Mutating a minibinder against riboflavin kinase

The target was riboflavin kinase from Desulfurococcaceae: MYLVLRGEVVEGFGVGAKYVTMPSYNILLTELLDGVPYPGTLNIRINSTYEELVKNCTPSNIKSIVVGGEERGGFYYWFGEILGKENLWVLVTRPHLSKHEPDIIEVLAEENLREKLSLRNGSEITLKIYCGELTSSRK

The starting binder was a 78-residue miniprotein: DIIKEELYPIYKKAVEKTDKVDGQTKEIILKRAKNNVDTKSPKEAFEFLKERLSVKFGDSVGDEFKKEAKEIVKLFFQ

Predicted complex (target, then binder):
Amino acid sequence: MYLVLRGEVVEGFGVGAKYVTMPSYNILLTELLDGVPYPGTLNIRINSTYEELVKNCTPSNIKSIVVGGEERGGFYYWFGEILGKENLWVLVTRPHLSKHEPDIIEVLAEENLREKLSLRNGSEITLKIYCGELTSSRK
Amino acid sequence: DIIKEELYPIYKKAVEKTDKVDGQTKEIILKRAKNNVDTKSPKEAFEFLKERLSVKFGDSVGDEFKKEAKEIVKLFFQ
């Protein structure tokens, strides 16, 4: 089961790179992506909210992560692909404690997506996201 | 099935020993690995676990997996 979304690339605040590189997040994200994530996230404005996305396309849910007595916020995630000439395998995320507006989701991948796809603020992308708690495969 | 009976248990033990991630993360990591071992071809399952030995994944699961797994990989390729 999957949904197809269109979204607009928007500017973030650079906080994604910090979270992607934190050891506890980085180890988990590397395992989920089957590859080391590029240190950064692509912020996408969608035509709805992440709450509606969660309702209509069940995400996987990561609760707060506690390592060495330190608590880190959790996040929703979906496996997905940016559709185009070549489909690119991605992880679509929404941190539980995100300060972004509810219509923003964050996309991460092994590659720098802005460079790979020549994206800039205002660029439109198409996402295919997989619903339900699935063990992803790039088959 | 040497992958299921030899290599996966070594990976599982290494993941369980690390202090770099919490129990939730360990559970997710092991669920993915078990699914790959149970549902993919032996070749695909082997490549999945072998990739965790690479520099790409660094020391995410600790040195125990890399040490023990090298012995199995040597036997498998001899």

The binder lay against a target helix carrying nonpolar I27 and L28 and acidic E31, with D34 in the following loop. It also reached the target's stretch from I62 to V66. All structures and effects described here came from computation, not experiment. Each mutant was built on the best design so far and compared with it.

The first mutant changed F to K at position 57, in binder helix 3, where the ring had rested on target T30, E31 and D34. It seemed from the prediction to bind far less strongly. No reliable pose emerged, suggesting that a flexible, charged chain could not replace the ring's packing.

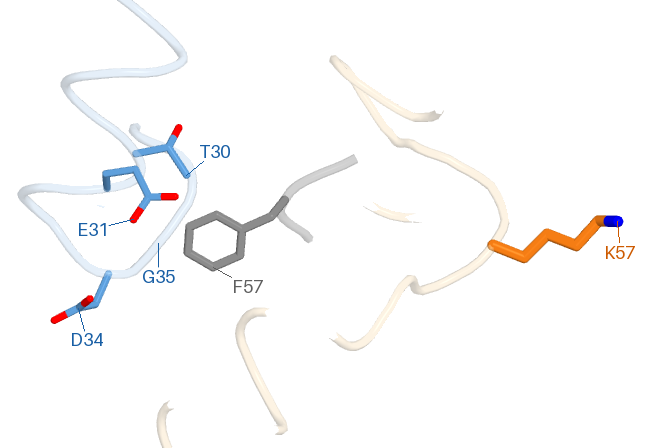
F to K at position 57 near target T30, E31 and D34, with the old side chain gray, the new one orange and target residues blue. Dashes in these pictures mark polar contacts in a single prediction; a bond that most other predictions lack is treated as absent in the text.

Next came Y to K at position 11, in helix 1, where tyrosine had hydrogen-bonded to target E31. Predicted binding dropped sharply, and the pose was uncertain. Lysine can pair with glutamate, so the ring's bulk may have mattered more than its hydrogen bond.

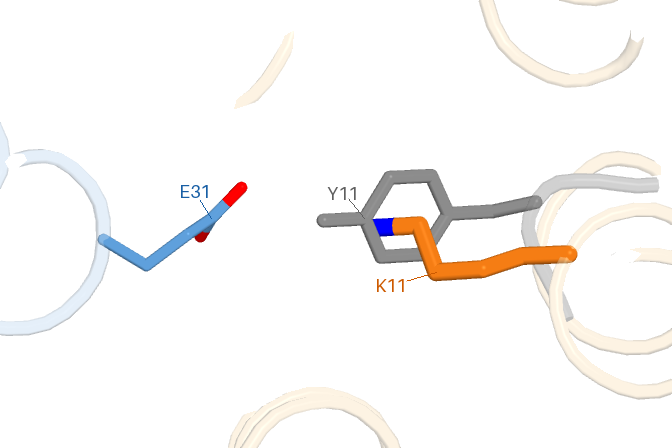
Y to K at position 11, with target E31.

Another mutant combined D to G at position 22, I to V at 28 and R to K at 52. These had contacted, respectively, target I65 and V66, L28, and the acids E31 and D34. The modelled binder held on much less tightly and had no dependable pose. Glycine may have loosened the loop, or lysine bridged the acids poorly.

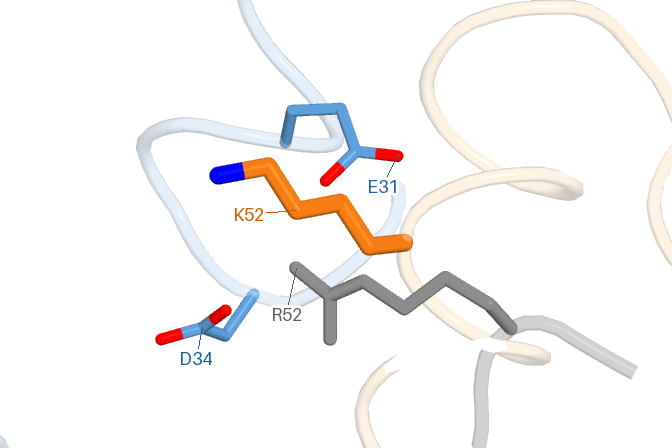
R to K at position 52, with target E31 and D34.

D to N at position 22 was tried with Q to E at 24 and K to L at 43. Loop residue D22 had touched target I65 and V66, Q24 in helix 2 had touched I62 and K63, and K43 had no steady contact. Their computed effect was to strengthen binding, and all were kept. N22 hydrogen-bonded to target S64 and E71, E24 added a bond to the S64 backbone, and L43 stayed clear. A neutral amide plausibly suited E71 better than an acid. Elsewhere, binder R32 gained a salt bridge to target E31, while Y11 lost its bond there.

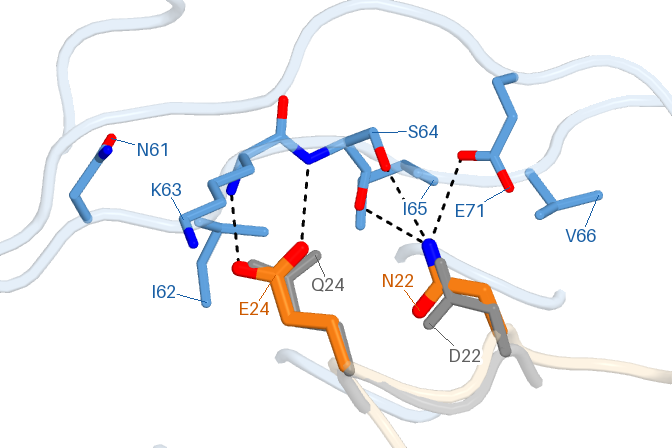
Q to E at position 24 and D to N at 22, with target K63, S64, V66 and E71.

Then came K to Y at position 20, N to Q at 36 and F to L at 57. K20 and F57 both leaned on target I27 by now, while N36 had no lasting partner. Introducing these greatly decreased predicted affinity. Y20 reached target P23 as well as I27, but Q36 and L57 made no steady contact, and binder R32 and K56 lost their bridges to E31. Losing the ring at 57 was a plausible cause.

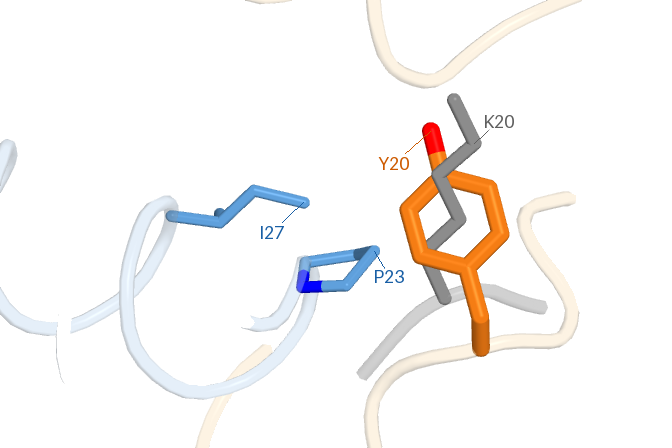
K to Y at position 20, with target P23 and I27.

The next mutant carried N to H at position 22, R to E at 32 and R to W at 52. N22 had bonded to target S64 and E71, and both arginines to E31 and D34. It seemed to bind far less strongly in the model, which found no convincing pose. Removing positive charges and facing the acids with another acid was probably costly.

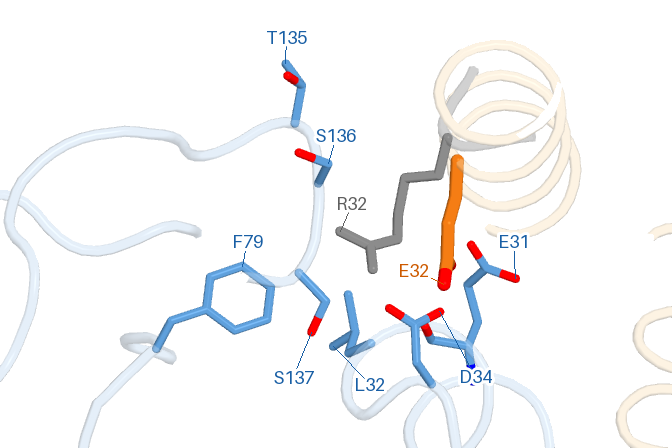
R to E at position 32, with target E31, L32 and D34.

N to R at position 36 altered a helix 2 residue with no steady target contact. Predicted binding rose, and the mutation was carried forward. R36 formed a salt bridge with target D34, presumably because it had the reach and charge that asparagine lacked.

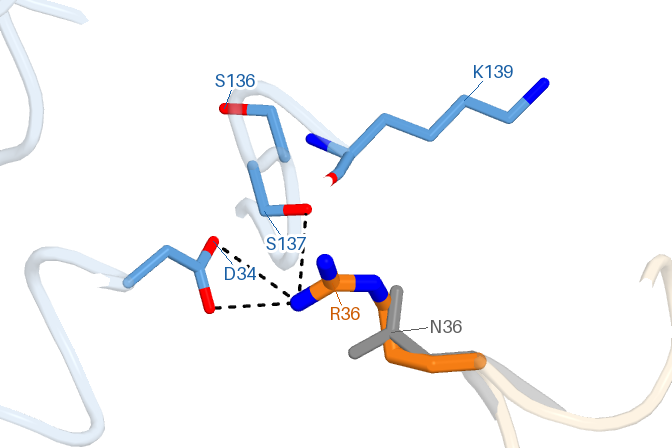
N to R at position 36, with target D34 and S137.

T to I at position 25 came with E to D at 47 and S to A at 54. Only T25 had touched the target, at L28. With these, the modelled binder appeared to bind less tightly. I25 reached target I65 as well as L28, and the others stayed clear, so the contacts did not explain the loss.

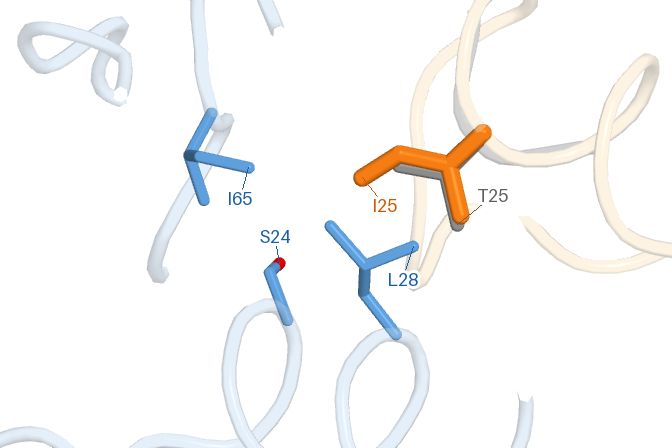
T to I at position 25, with target L28 and I65.

F to H at position 57 replaced the ring lying on target I27. Its predicted effect was to weaken binding severely, leaving no trustworthy pose. Histidine is also aromatic, but was probably too small and polar for this spot.

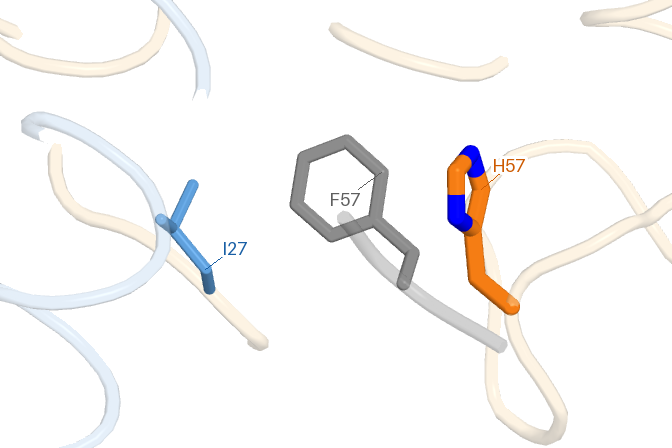
F to H at position 57, with target I27.

R to K at position 32 altered a helix 2 residue that bridged target E31 and D34. Introducing it decreased computed affinity. K32 kept the D34 bridge and reached target T135 and S136, but lost the E31 bridge. Arginine's broad, forked tip seemed better at serving both acids.

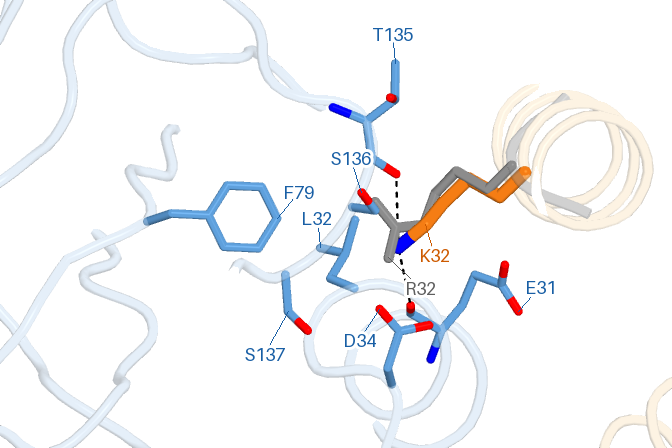
R to K at position 32, with target E31, D34 and T135.

E to W at position 24 was combined with R to L at 36 and K to I at 56. E24 had bonded to the target backbone at K63 and S64, R36 had paired with D34, and K56 had touched I27, T30 and E31. The mutant seemed, by prediction, to bind much less strongly. Its pose shifted, with W24 against target F79 and E133 to T135, L36 free and I56 only grazing the surface. Losing polar anchors probably let it slip.

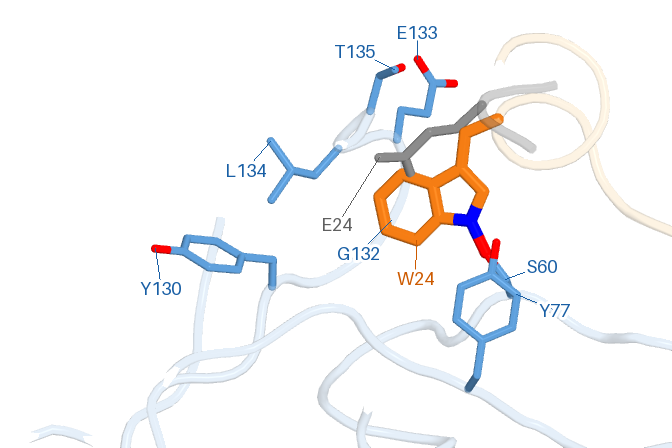
E to W at position 24, with target S60, E133, L134 and T135.

Next were K to E at position 20, E to N at 24 and R to W at 36, whose partners had been target I27, I62 to S64, and D34, respectively. Computed binding fell steeply, with no reliable pose. The lost salt bridge and reduced positive charge near an acidic patch may have contributed.

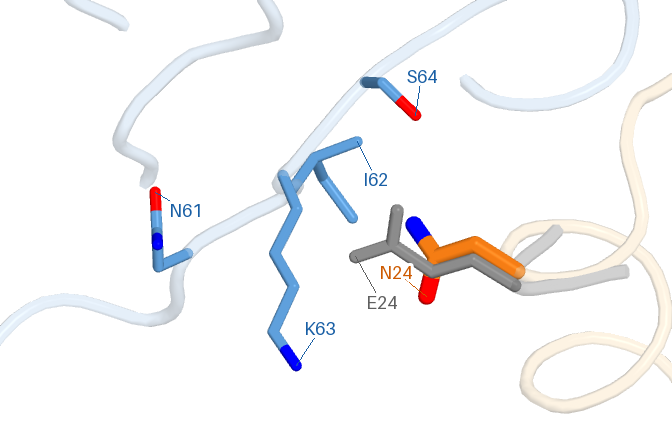
E to N at position 24, with target I62, K63 and S64.

T to S at position 18 came with I to V at 28 and K to L at 56. T18 had no steady contact, I28 rested on target L28, and K56 lay across I27 and T30 while bridging to E31. With these, the binder was predicted to bind more tightly, and all were retained. S18 stayed clear, V28 still met target L28, and L56 covered I27, T30 and E31. Nonpolar packing may have outweighed the salt bridge, though leucine was not tested alone.

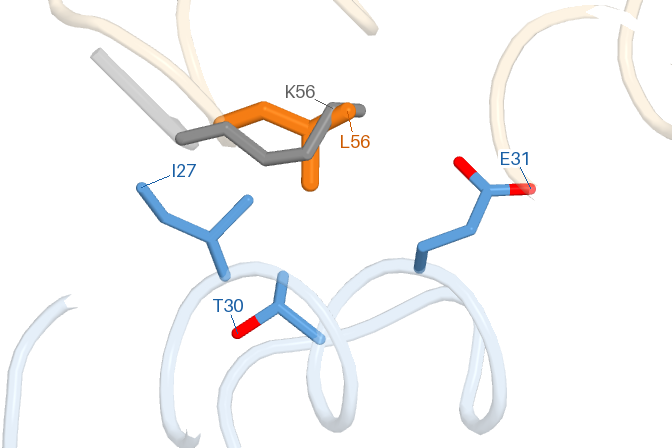
K to L at position 56, with target I27, T30 and E31.

R to Y at position 32 replaced the arginine bridging target E31 and D34. Its modelled effect was to weaken binding. Y32 lay against target E31, L32, F79 and T135 and bonded to the L134 backbone, but this apparently could not repay the lost salt bridges.

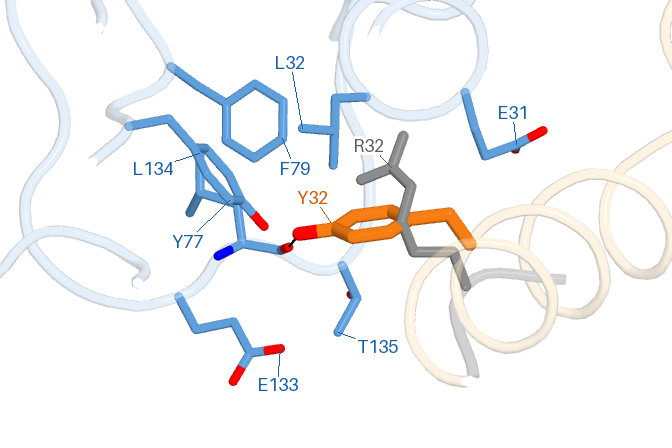
R to Y at position 32, with target E31, L32, F79 and T135.

T to I at position 25 was paired with R to Q at 36 and L to K at 56. T25 had touched target L28, R36 had bonded to D34 and S137, and L56 had covered I27, T30 and E31. Introducing these greatly lowered predicted affinity. I25 added target I65 and K56 regained the E31 bridge, while Q36 only hydrogen-bonded to D34. Losing the charge at 36 probably hurt, although the other mutations may have shared the blame.

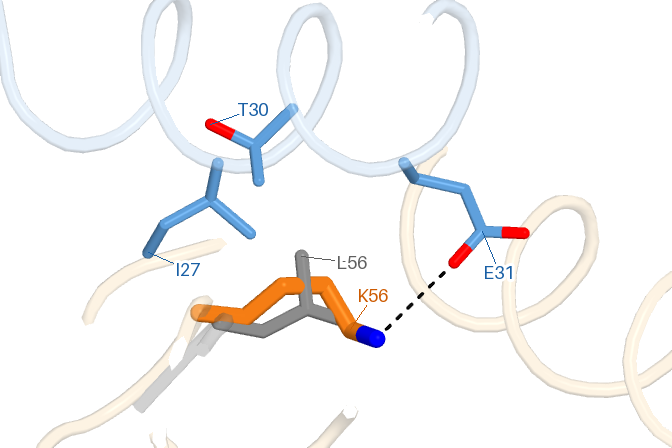
L to K at position 56, with target I27, T30 and E31.

A to E at position 14 came with E to Q at 24 and V to I at 28. A14 had no steady contact, E24 bonded to the target backbone at K63 and S64, and V28 touched L28. The mutant seemed in the model to bind about as strongly, and was not adopted. E14 stayed clear, Q24 bonded to the target backbone at N61 and K63, and I28 still met L28, suggesting that these similar side chains did similar jobs.

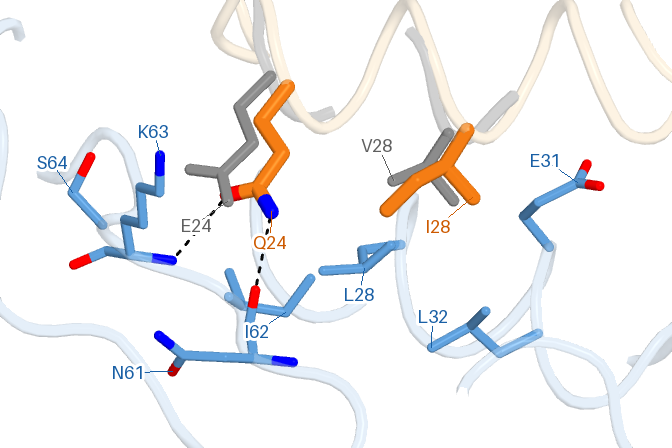
E to Q at position 24 and V to I at 28, with target L28, N61 and K63.

The best design overall carried S18, N22, E24, V28, R36, L43 and L56. It had a confidently modelled interface and was predicted to bind far better than the start: DIIKEELYPIYKKAVEKSDKVNGETKEVILKRAKNRVDTKSPLEAFEFLKERLSVLFGDSVGDEFKKEAKEIVKLFFQ

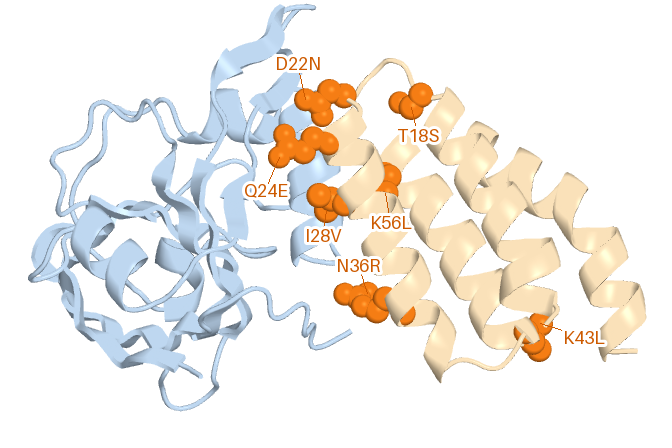
The final complex, with the target pale blue, the binder pale orange and side chains that differ from the start as orange spheres.

The predictions favored arginines around target E31 and D34. Single mutations supported this at binder positions 32 and 36, while R52 was only changed alongside others. Over target I27, they favored phenylalanine at 57 and, less certainly, leucine at 56, with valine or isoleucine at 28 against target L28. Along the target's K63 to V66 stretch, they favored hydrogen-bonding side chains, namely asparagine at 22 and glutamate or glutamine at 24.

The predictions argued against replacing R32, putting polar residues at 57, or swapping Y11 for lysine, even though that tyrosine ended without a steady target contact. Larger nonpolar or aromatic residues at binder positions 20, 25 and 32 reached new target surface, but no mutant carrying them improved predicted binding.